A helical minibinder on the tyrosine-bearing face of a VapC family toxin

A tyrosine is the most distinctive residue of the site studied here, an aromatic ring with a polar hydroxyl on a target helix whose neighbouring contact residues are small or aliphatic. The target was a VapC family toxin from Sphingomonas, part of a type II toxin-antitoxin system; toxins of this family are typically ribonucleases held in check by a partner antitoxin. The sequence used may represent one domain of the protein.

Target sequence: MRLLLDTHFLIWMVIDPGEIGRREKVLISRNDLVVSPVSIWELRNKWQKHGGNKSRRDLLDPSVALAYVIGTGLELAPLTGEDCAAALDTLMPHHDPFDEMLLIHAQRLGAKLLTRDTQLVDHPLAISA

The starting binder was a minibinder of 63 residues.

Starting binder sequence: QSFKFFIFDLIEEIREELIKKGFKSEDDLKSLSKSIYQKMKENGIDNLTEEVIFKILKSIARQ

Structure prediction before any mutation:
Amino acid sequence: MRLLLDTHFLIWMVIDPGEIGRREKVLISRNDLVVSPVSIWELRNKWQKHGGNKSRRDLLDPSVALAYVIGTGLELAPLTGEDCAAALDTLMPHHDPFDEMLLIHAQRLGAKLLTRDTQLVDHPLAISA
Amino acid sequence: QSFKFFIFDLIEEIREELIKKGFKSEDDLKSLSKSIYQKMKENGIDNLTEEVIFKILKSIARQ
């Protein structure tokens, strides 16, 4: 299957792969990985807001993340205007716009969103190890 | 597929060395990026430039 990475998994792959658990690494190794521009945009928003705070572990320069994706041959699936206007077939329990767009992108791609978010793991388009 | 695990192991080894030895000077990180680039190239991974590797190392070193 295709695994769409949530933004935390993308950060961990680039700078802290030891944070990825053994079962998650097995899942990653058996499937095709896809990155959404939504995660690059989320990184940009966090970087602009908190980039000076060295103690934050959820920060990554979006230009570095993008270069990693391109340089390692990870699929960067384009996001379309149709994706941005689309509705989820199954609604989310909350209204995080980045999570919503990641799920909408996964829906169009026929992918599952790899995540640890306990509010998302029961969603039919989410997967956890 | 094997590239994912090779990259994971390499970055984790580098992260541990940076934390343990405290390599934070730009000259140290530039020298290390050249060595990492060469090791990646020997394993068929040559689409990451020395500059990108250096930026990754700076990101790791600032944590």
């Amino acid at each position: 299957m295709r695994l769409l990475l949530d933004t935390h998994f993308l950060i961990w792959m680039v700078i802290d792969p030891g944070e990825i658990g053994r079962r998650e690494k097995v899942l990653i190794s058996r499937n095709d990985l896809v990155v959404s521009p939504v995660s690059i945009w989320e990184l940009r928003n966090k970087w602009q807001k908190h980039g000076g705070n060295k103690s934050r572990r959820d920060l990554l320069d979006p230009s570095v993340a993008l270069a990693y994706v391109i340089g390692t041959g990870l699929e960067l699936a384009p996001l379309t205007g149709e994706d941005c206007a689309a509705a989820l077939d199954t609604l989310m329990p909350h209204h995080d716009p980045f999570d919503e767009m990641l799920l909408i992108h996964a829906q169009r791609l026929g992918a599952k969103l790899l995540t640890r978010d306990t509010q998302l793991v029961d969603h039919p388009l989410a997967i956890s190890a | 597929q094997s590239f994912k695990f090779f990259i994971f192991d390499l970055i984790e080894e580098i992260r541990e060395e940076l934390i343990k030895k405290g390599f934070k000077s730009e000259d140290d990180l530039k020298s290390l990026s050249k060595s990492i680039y060469q090791k990646m190239k020997e394993n068929g991974i040559d689409n990451l430039t020395e500059e990108v590797i250096f930026k990754i190392l700076k990101s790791i070193a600032r944590q």

The tyrosine is Tyr68 of the target. In the starting model, the binder's Ile7 lay against it and against Thr72. Further along the same binder helix, Phe8 and Ile11 covered target residues Met13, Ile15 and Pro17, while the binder's Arg15 formed a salt bridge with the target's Asp16. The third binder helix reached Ile15 and Val64 of the target, and the loop before it rested on Gly71 and Thr72. Both the structures and the effects reported below were predicted by computation from the modelled interface, and none was measured. Each step was compared with the current lead, which at the outset was the starting binder.

The first step combined S2T/E12Q. Ser2, in the binder's N-terminal loop, had no lasting contact with the target. Glu12, on the first helix, hydrogen-bonded to the backbone of the target's Gly18 but sat close to Asp16, which carries the same negative charge. What followed for binding was a predicted enhancement. Gln12 kept the hydrogen bond and also packed against Gly18, while Thr2 only grazed Thr72 and Gly73. The binder's Lys4 lost its hydrogen bonds to the backbone of Ile28 and Asn31. Relief of the repulsion near Asp16 probably helped, although the two mutations were not separated. Both were carried forward in the new current lead.

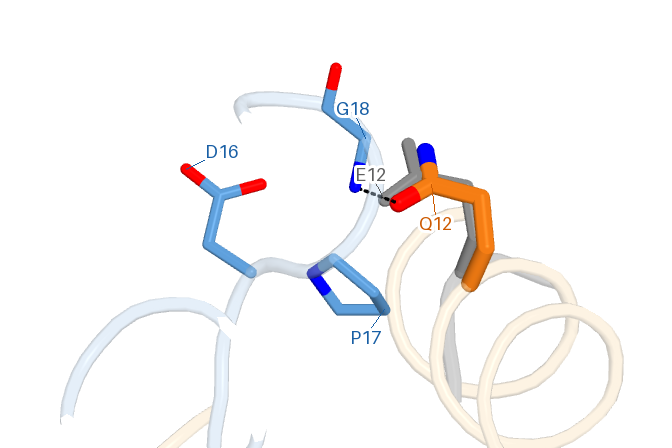
Close-up of E12Q with target residues Asp16, Pro17 and Gly18 in blue, the old side chain in gray and the new one in orange. The close-ups each come from a single predicted structure, whose polar contacts are dashed; the discussion ignores those that don't recur across predictions.

The next step introduced I7Q/R62Q. Ile7 lay against the target's Tyr68 and Thr72. Arg62, on the third helix, packed on Trp47 and hydrogen-bonded to the backbone of Gly51. The predicted affinity trailed that of the current lead. Gln7 gained a hydrogen bond to Tyr68 but lost the nonpolar packing, and Gln62 merely brushed Lys54. One polar contact probably did not repay the packing and the arginine contacts given up, though the share of each mutation remained unknown. The lead was unchanged.

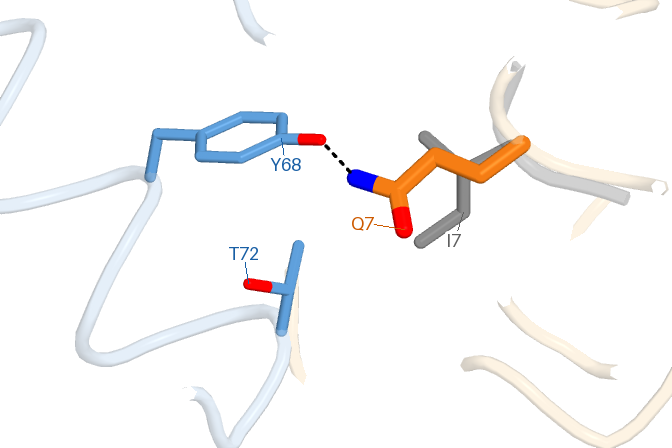
Close-up of I7Q with target residues Tyr68 and Thr72.

F5E/S59N followed. Phe5, on the first helix, packed on the target's Ile28 and Ser29, whereas Ser59, on the third, made only light contact with Ile15, Leu60 and Val64. The computed verdict on binding was unfavorable. Glu5 held no lasting contact. Asn59 packed on Ile15 and Leu60 and hydrogen-bonded to the backbone of Leu59 and Asp61, and Lys4 regained its bonds to the backbone of Ile28 and Asn31. However, the binder's Ile7 lost Tyr68 and Thr72, and its Ile56 lost Val14. The new hydrogen bonds may not have offset this wider loss of nonpolar packing. Neither mutation was kept.

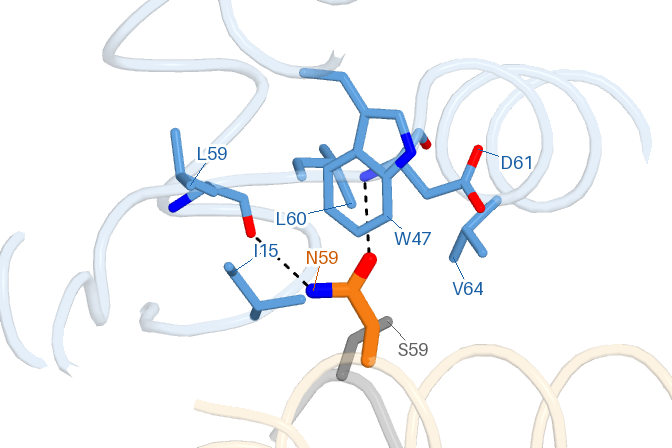
Close-up of S59N with target residues Ile15, Trp47, Leu59, Leu60, Asp61 and Val64.

The binder was then changed by I11T/Q12N, at adjacent positions on the first helix. Ile11 packed on the target's Ile15 and Pro17, and Gln12 packed on Gly18 while hydrogen-bonding to its backbone. What followed was a strong predicted impairment. Thr11 retained only Pro17, and Asn12 packed on Pro17 without the bond to Gly18. Lys4 again recovered its two backbone hydrogen bonds, evidently too little to compensate. Both replacements were smaller, and threonine was also more polar than isoleucine, which probably weakened this patch. The current lead stood.

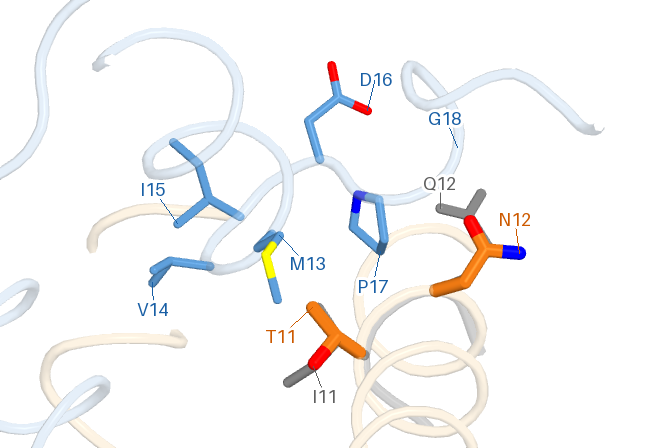
Close-up of I11T and Q12N with target residues Met13, Val14, Ile15, Asp16, Pro17 and Gly18.

K4R/L48F altered two binder loops. Lys4 had no lasting contact in the current lead, and Leu48 packed on the target's Gly71 and Thr72. The affinity was predicted to trail that of the lead. This was despite several gains: Arg4 hydrogen-bonded to the backbone of Ile28 and packed on Leu33, Phe48 added Tyr68 to its contacts, and Phe5 reached Lys25. Against these, Ile7 lost Thr72 and Ile56 lost Val14. The bulkier phenylalanine may have disturbed its neighbours, but the contacts did not settle the matter. The mutations were set aside.

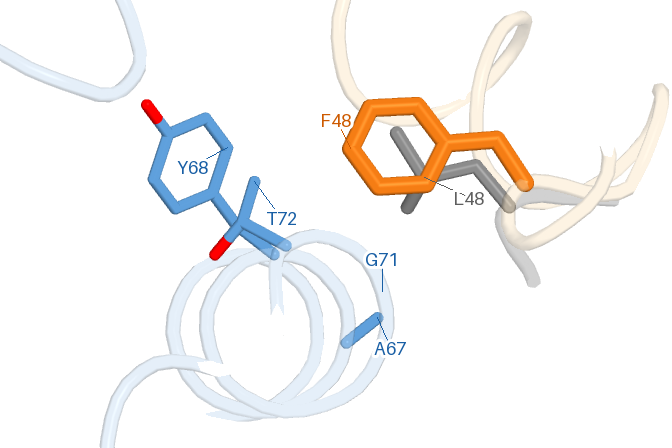
Close-up of L48F with target residues Ala67, Tyr68, Gly71 and Thr72.

The following step paired I11V/L48F. Ile11 again lay on the target's Ile15 and Pro17, and Leu48 on Gly71 and Thr72. The modelled verdict was strongly unfavorable. Val11 nevertheless kept both of its contacts, Phe48 again added Tyr68, and Lys4 hydrogen-bonded to the backbone of Asn31. Only the packing of Ile56 on Val14 disappeared. Valine is smaller than isoleucine and may have filled its site less well, yet the contacts alone did not account for so large an effect. The lead remained as before.

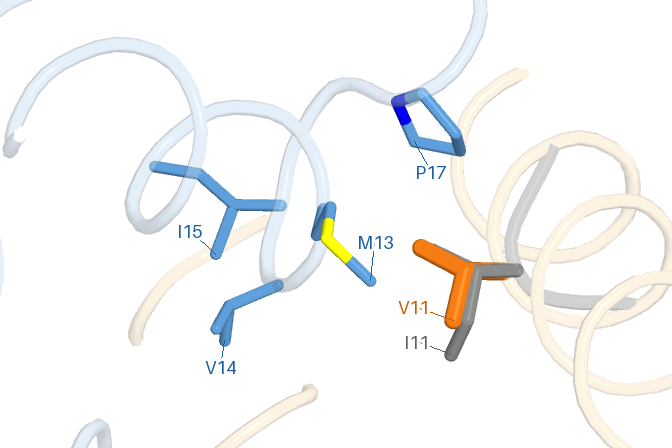
Close-up of I11V with target residues Met13, Val14, Ile15 and Pro17.

T49P/S59N was tested next. Thr49, in the loop before the third helix, had no lasting target contact, and Ser59 touched Ile15, Leu60 and Val64 only lightly. The outcome for binding was a predicted impairment. Pro49 remained without contact, while Asn59 again packed on Ile15 and Leu60 and hydrogen-bonded to the backbone of Leu59 and Asp61. The listed contacts therefore improved while the prediction worsened, and they offered no explanation. Neither mutation entered the lead.

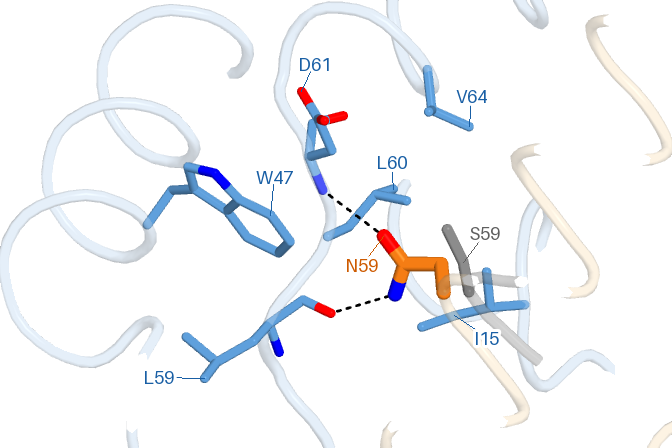
Close-up of S59N, from the step that also carried T49P, with target residues Ile15, Trp47, Leu59, Leu60, Asp61 and Val64.

Q12W/Q63M placed larger or more hydrophobic side chains at two positions. Gln12 packed on the target's Gly18 and hydrogen-bonded to its backbone, and Gln63, at the binder's C-terminus, packed on Ile15. The predicted affinity trailed far behind that of the current lead. Trp12 still packed on Gly18 but made no hydrogen bond, and Met63 only skimmed Lys54. The binder's Arg15 also lost its bond to the backbone of Ile15, and its Arg62 moved against the like-charged Arg57. Loss of hydrogen bonding probably contributed, since tryptophan could not replace the amide group of glutamine. The lead was retained.

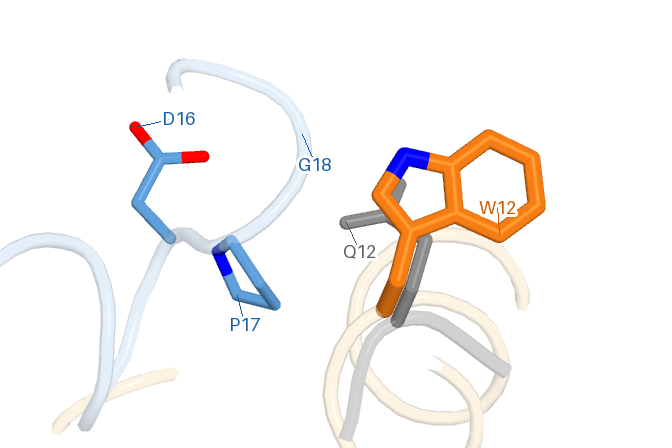
Close-up of Q12W with target residues Asp16, Pro17 and Gly18.

The next pair was F8Y/K55R. Phe8, on the first helix, packed on the target's Met13, Pro17, Ile20 and Lys25, and Lys55, on the third, packed on Val64. The computed verdict was unfavorable. Tyr8 kept only Met13 and Pro17. Arg55 stayed on Val64 and gained a salt bridge with Asp61 and a hydrogen bond to Ser63, but these did not rescue the design. The added hydroxyl of tyrosine was probably poorly suited to a largely nonpolar surface. Both changes were dropped.

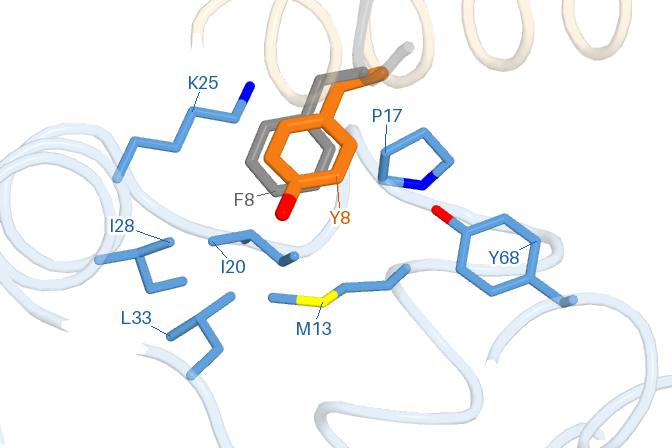
Close-up of F8Y with target residues Met13, Pro17, Ile20, Lys25, Ile28, Leu33 and Tyr68.

Position 8 was then revisited with F8L/S59T. The starting contacts were those already described: Phe8 on the target's Met13, Pro17, Ile20 and Lys25, and Ser59 lightly against Ile15, Leu60 and Val64. The change brought a predicted enhancement of binding. Leu8 packed on Met13 and Pro17, Thr59 packed on Ile15, and Gln12 additionally reached Pro17. Leucine touched fewer residues than phenylalanine but remained fully nonpolar, which may have suited this patch; the extra methyl group of threonine may also have helped. The two effects were not isolated. Both mutations joined Thr2 and Gln12 in the new current lead.

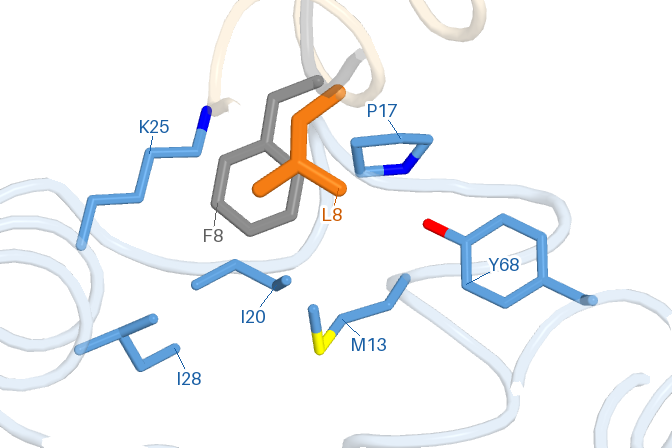
Close-up of F8L with target residues Met13, Pro17, Ile20, Lys25, Ile28 and Tyr68.

F3V/F5E removed two aromatic rings from the binder. Phe3, in the N-terminal loop, packed on the target's Met13, Thr72 and Leu74, and Phe5 packed on Lys25, Ile28 and Ser29. The predicted affinity was about equal to that of the current lead. Val3 lost all lasting contact and Glu5 retained only Ser29. Lys4, however, now packed on Ile28 and Ser29 and hydrogen-bonded to the backbone of Ile28, which may have balanced the losses. With no clear gain, the mutations were not adopted.

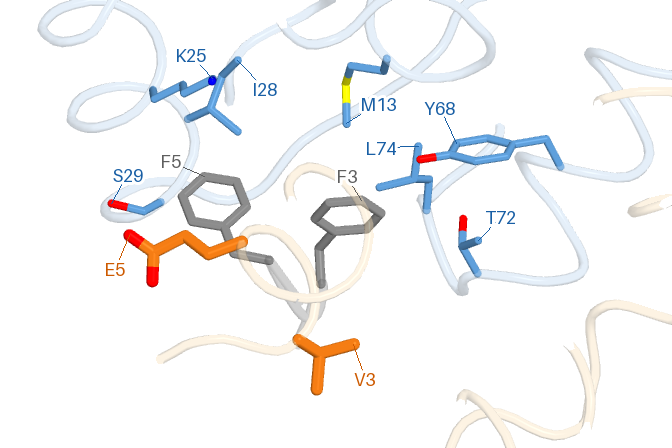
Close-up of F5E and F3V with target residues Met13, Lys25, Ile28, Ser29, Tyr68, Thr72 and Leu74.

I7L/I56V exchanged aliphatic residues for other aliphatic residues. Ile7 packed on the target's Tyr68 and Thr72, and Ile56, on the third helix, packed on Val14. The verdict on predicted binding was unfavorable. Leu7 kept Thr72 but not Tyr68, Val56 made only passing contact with Val14, Ile15 and Val64, and Gln12 lost Pro17. The result was consistent with looser nonpolar packing, although it could not be assigned to either position. The lead did not change.

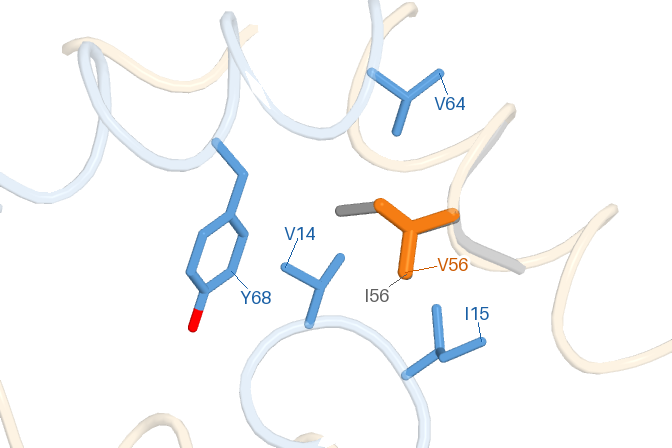
Close-up of I56V with target residues Val14, Ile15, Val64 and Tyr68.

I11V/I56V shortened two isoleucines. In the current lead Ile11 packed on the target's Val14, Ile15 and Pro17, and Ile56 on Val14. Binding was predicted to be impaired. Val11 kept Ile15 and Pro17 but lost Val14, while Val56 still packed on Val14. The smaller side chain at position 11 plausibly left part of the nonpolar patch less well covered. Both isoleucines were retained in the lead.

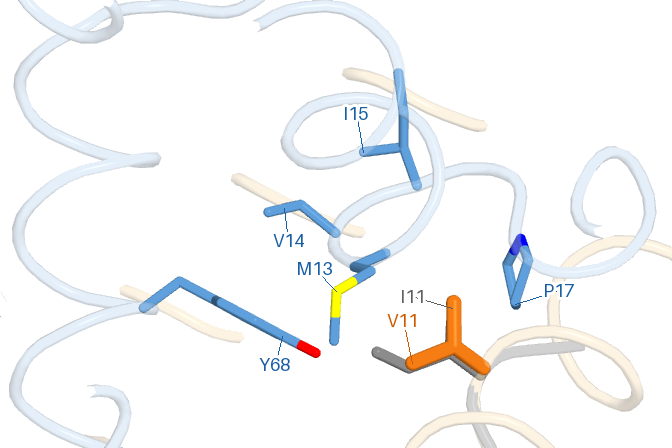
Close-up of I11V with target residues Met13, Val14, Ile15, Pro17 and Tyr68.

K4R/T49P changed two loop residues, neither of which had a lasting target contact. The affinity was predicted to be about equal to that of the current lead. Arg4 and Pro49 likewise made no lasting contact, and the only gain was packing of the binder's Ile56 on Val64. Little change was unsurprising where neither side chain engaged the target before or after mutation. The lead was left as it was.

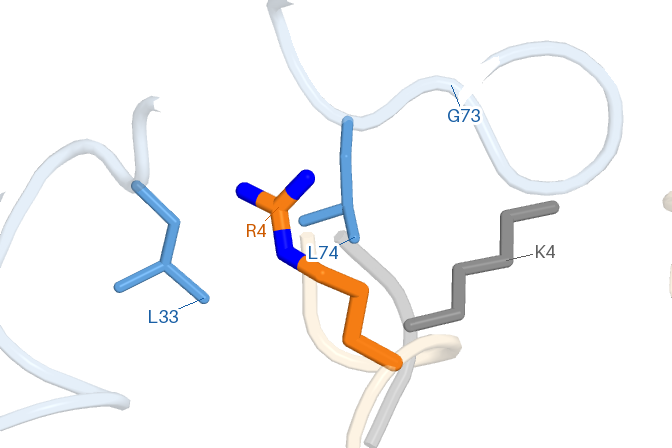
Close-up of K4R with target residues Leu33, Gly73 and Leu74.

I7Q/L48F brought together two mutations seen earlier in other pairs. Ile7 packed on the target's Tyr68 and Thr72, and Leu48 on Gly71 and Thr72. The computed verdict was strongly unfavorable. Gln7 now only grazed Tyr68 and Thr72, while Phe48 packed on Tyr68, Gly71 and Thr72. The added aromatic contact apparently did not make up for replacing a nonpolar side chain with a polar one at position 7. Neither mutation was carried forward.

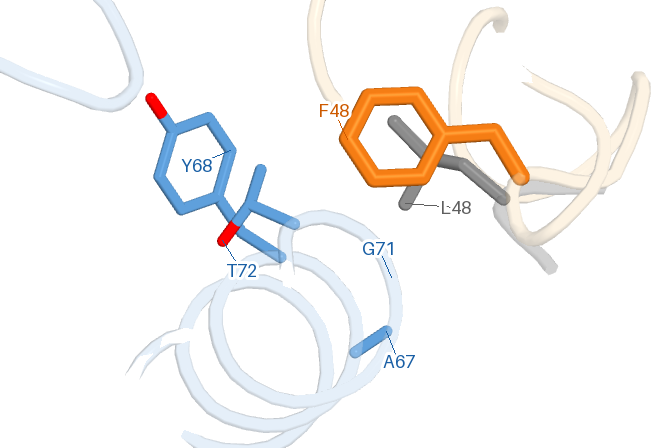
Close-up of L48F, from the step that also carried I7Q, with target residues Ala67, Tyr68, Gly71 and Thr72.

I7Q/I56V again altered Ile7, which packed on the target's Tyr68 and Thr72, together with Ile56, which packed on Val14. The consequence was a strong predicted impairment. Gln7 kept Thr72 but lost Tyr68, and Val56 stayed on Val14. Elsewhere the binder's Ile45 gained Thr72, Leu48 gained Tyr68 and Gln63 gained Arg57, while Gln12 lost Pro17. These scattered gains did not offset the damage, which probably included the poorer match of a polar glutamine to the site of Ile7. The mutations were rejected.

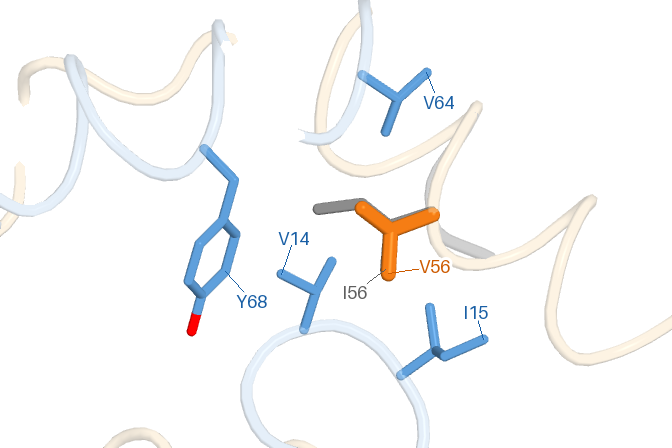
Close-up of I56V, from the step that also carried I7Q, with target residues Val14, Ile15, Val64 and Tyr68.

The best design overall was therefore the lead established by F8L/S59T, which also carried S2T/E12Q. It was predicted to bind far better than the starting binder.

Final binder sequence: QTFKFFILDLIQEIREELIKKGFKSEDDLKSLSKSIYQKMKENGIDNLTEEVIFKILKTIARQ

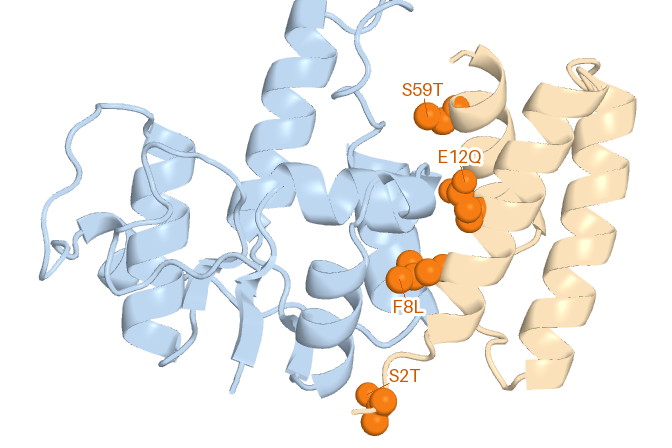
The whole final complex, with the target in pale blue, the binder in pale orange and the side chains that differ from the start as orange spheres.

Taken together, the predictions favored a binder whose first helix presents a nonpolar face to this target, with polar groups held at its edge. At position 7, isoleucine against Tyr68 and Thr72 was preferred: every step with glutamine there fared worse, as did the one with leucine, though always alongside another mutation. At position 11, isoleucine against Ile15 and Pro17 was likewise favored over valine or threonine. Position 8 appeared to want a nonpolar side chain for Met13 and Pro17, with leucine favored and tyrosine best avoided. Position 12 called for an uncharged side chain able to hydrogen-bond to the backbone of Gly18 beside Asp16. Glutamine met that need, whereas asparagine and tryptophan lost the bond. Arg15, never varied, kept its salt bridge with Asp16 in the final model.

The supporting contacts were less certain. Leucine at position 48 seemed preferable to phenylalanine, whose extra contact with Tyr68 never coincided with a gain. Isoleucine at position 56 and threonine at position 59 were reasonable choices, while asparagine at 59 was unpromising despite its hydrogen bonds. Positions 3 and 5 appeared more tolerant in the later lead, and arginine at 4 with proline at 49 was nearly neutral there. Above all, the predictions advised against trading well-placed nonpolar packing for a new polar contact, and against judging a mutation by the number of residues it touches.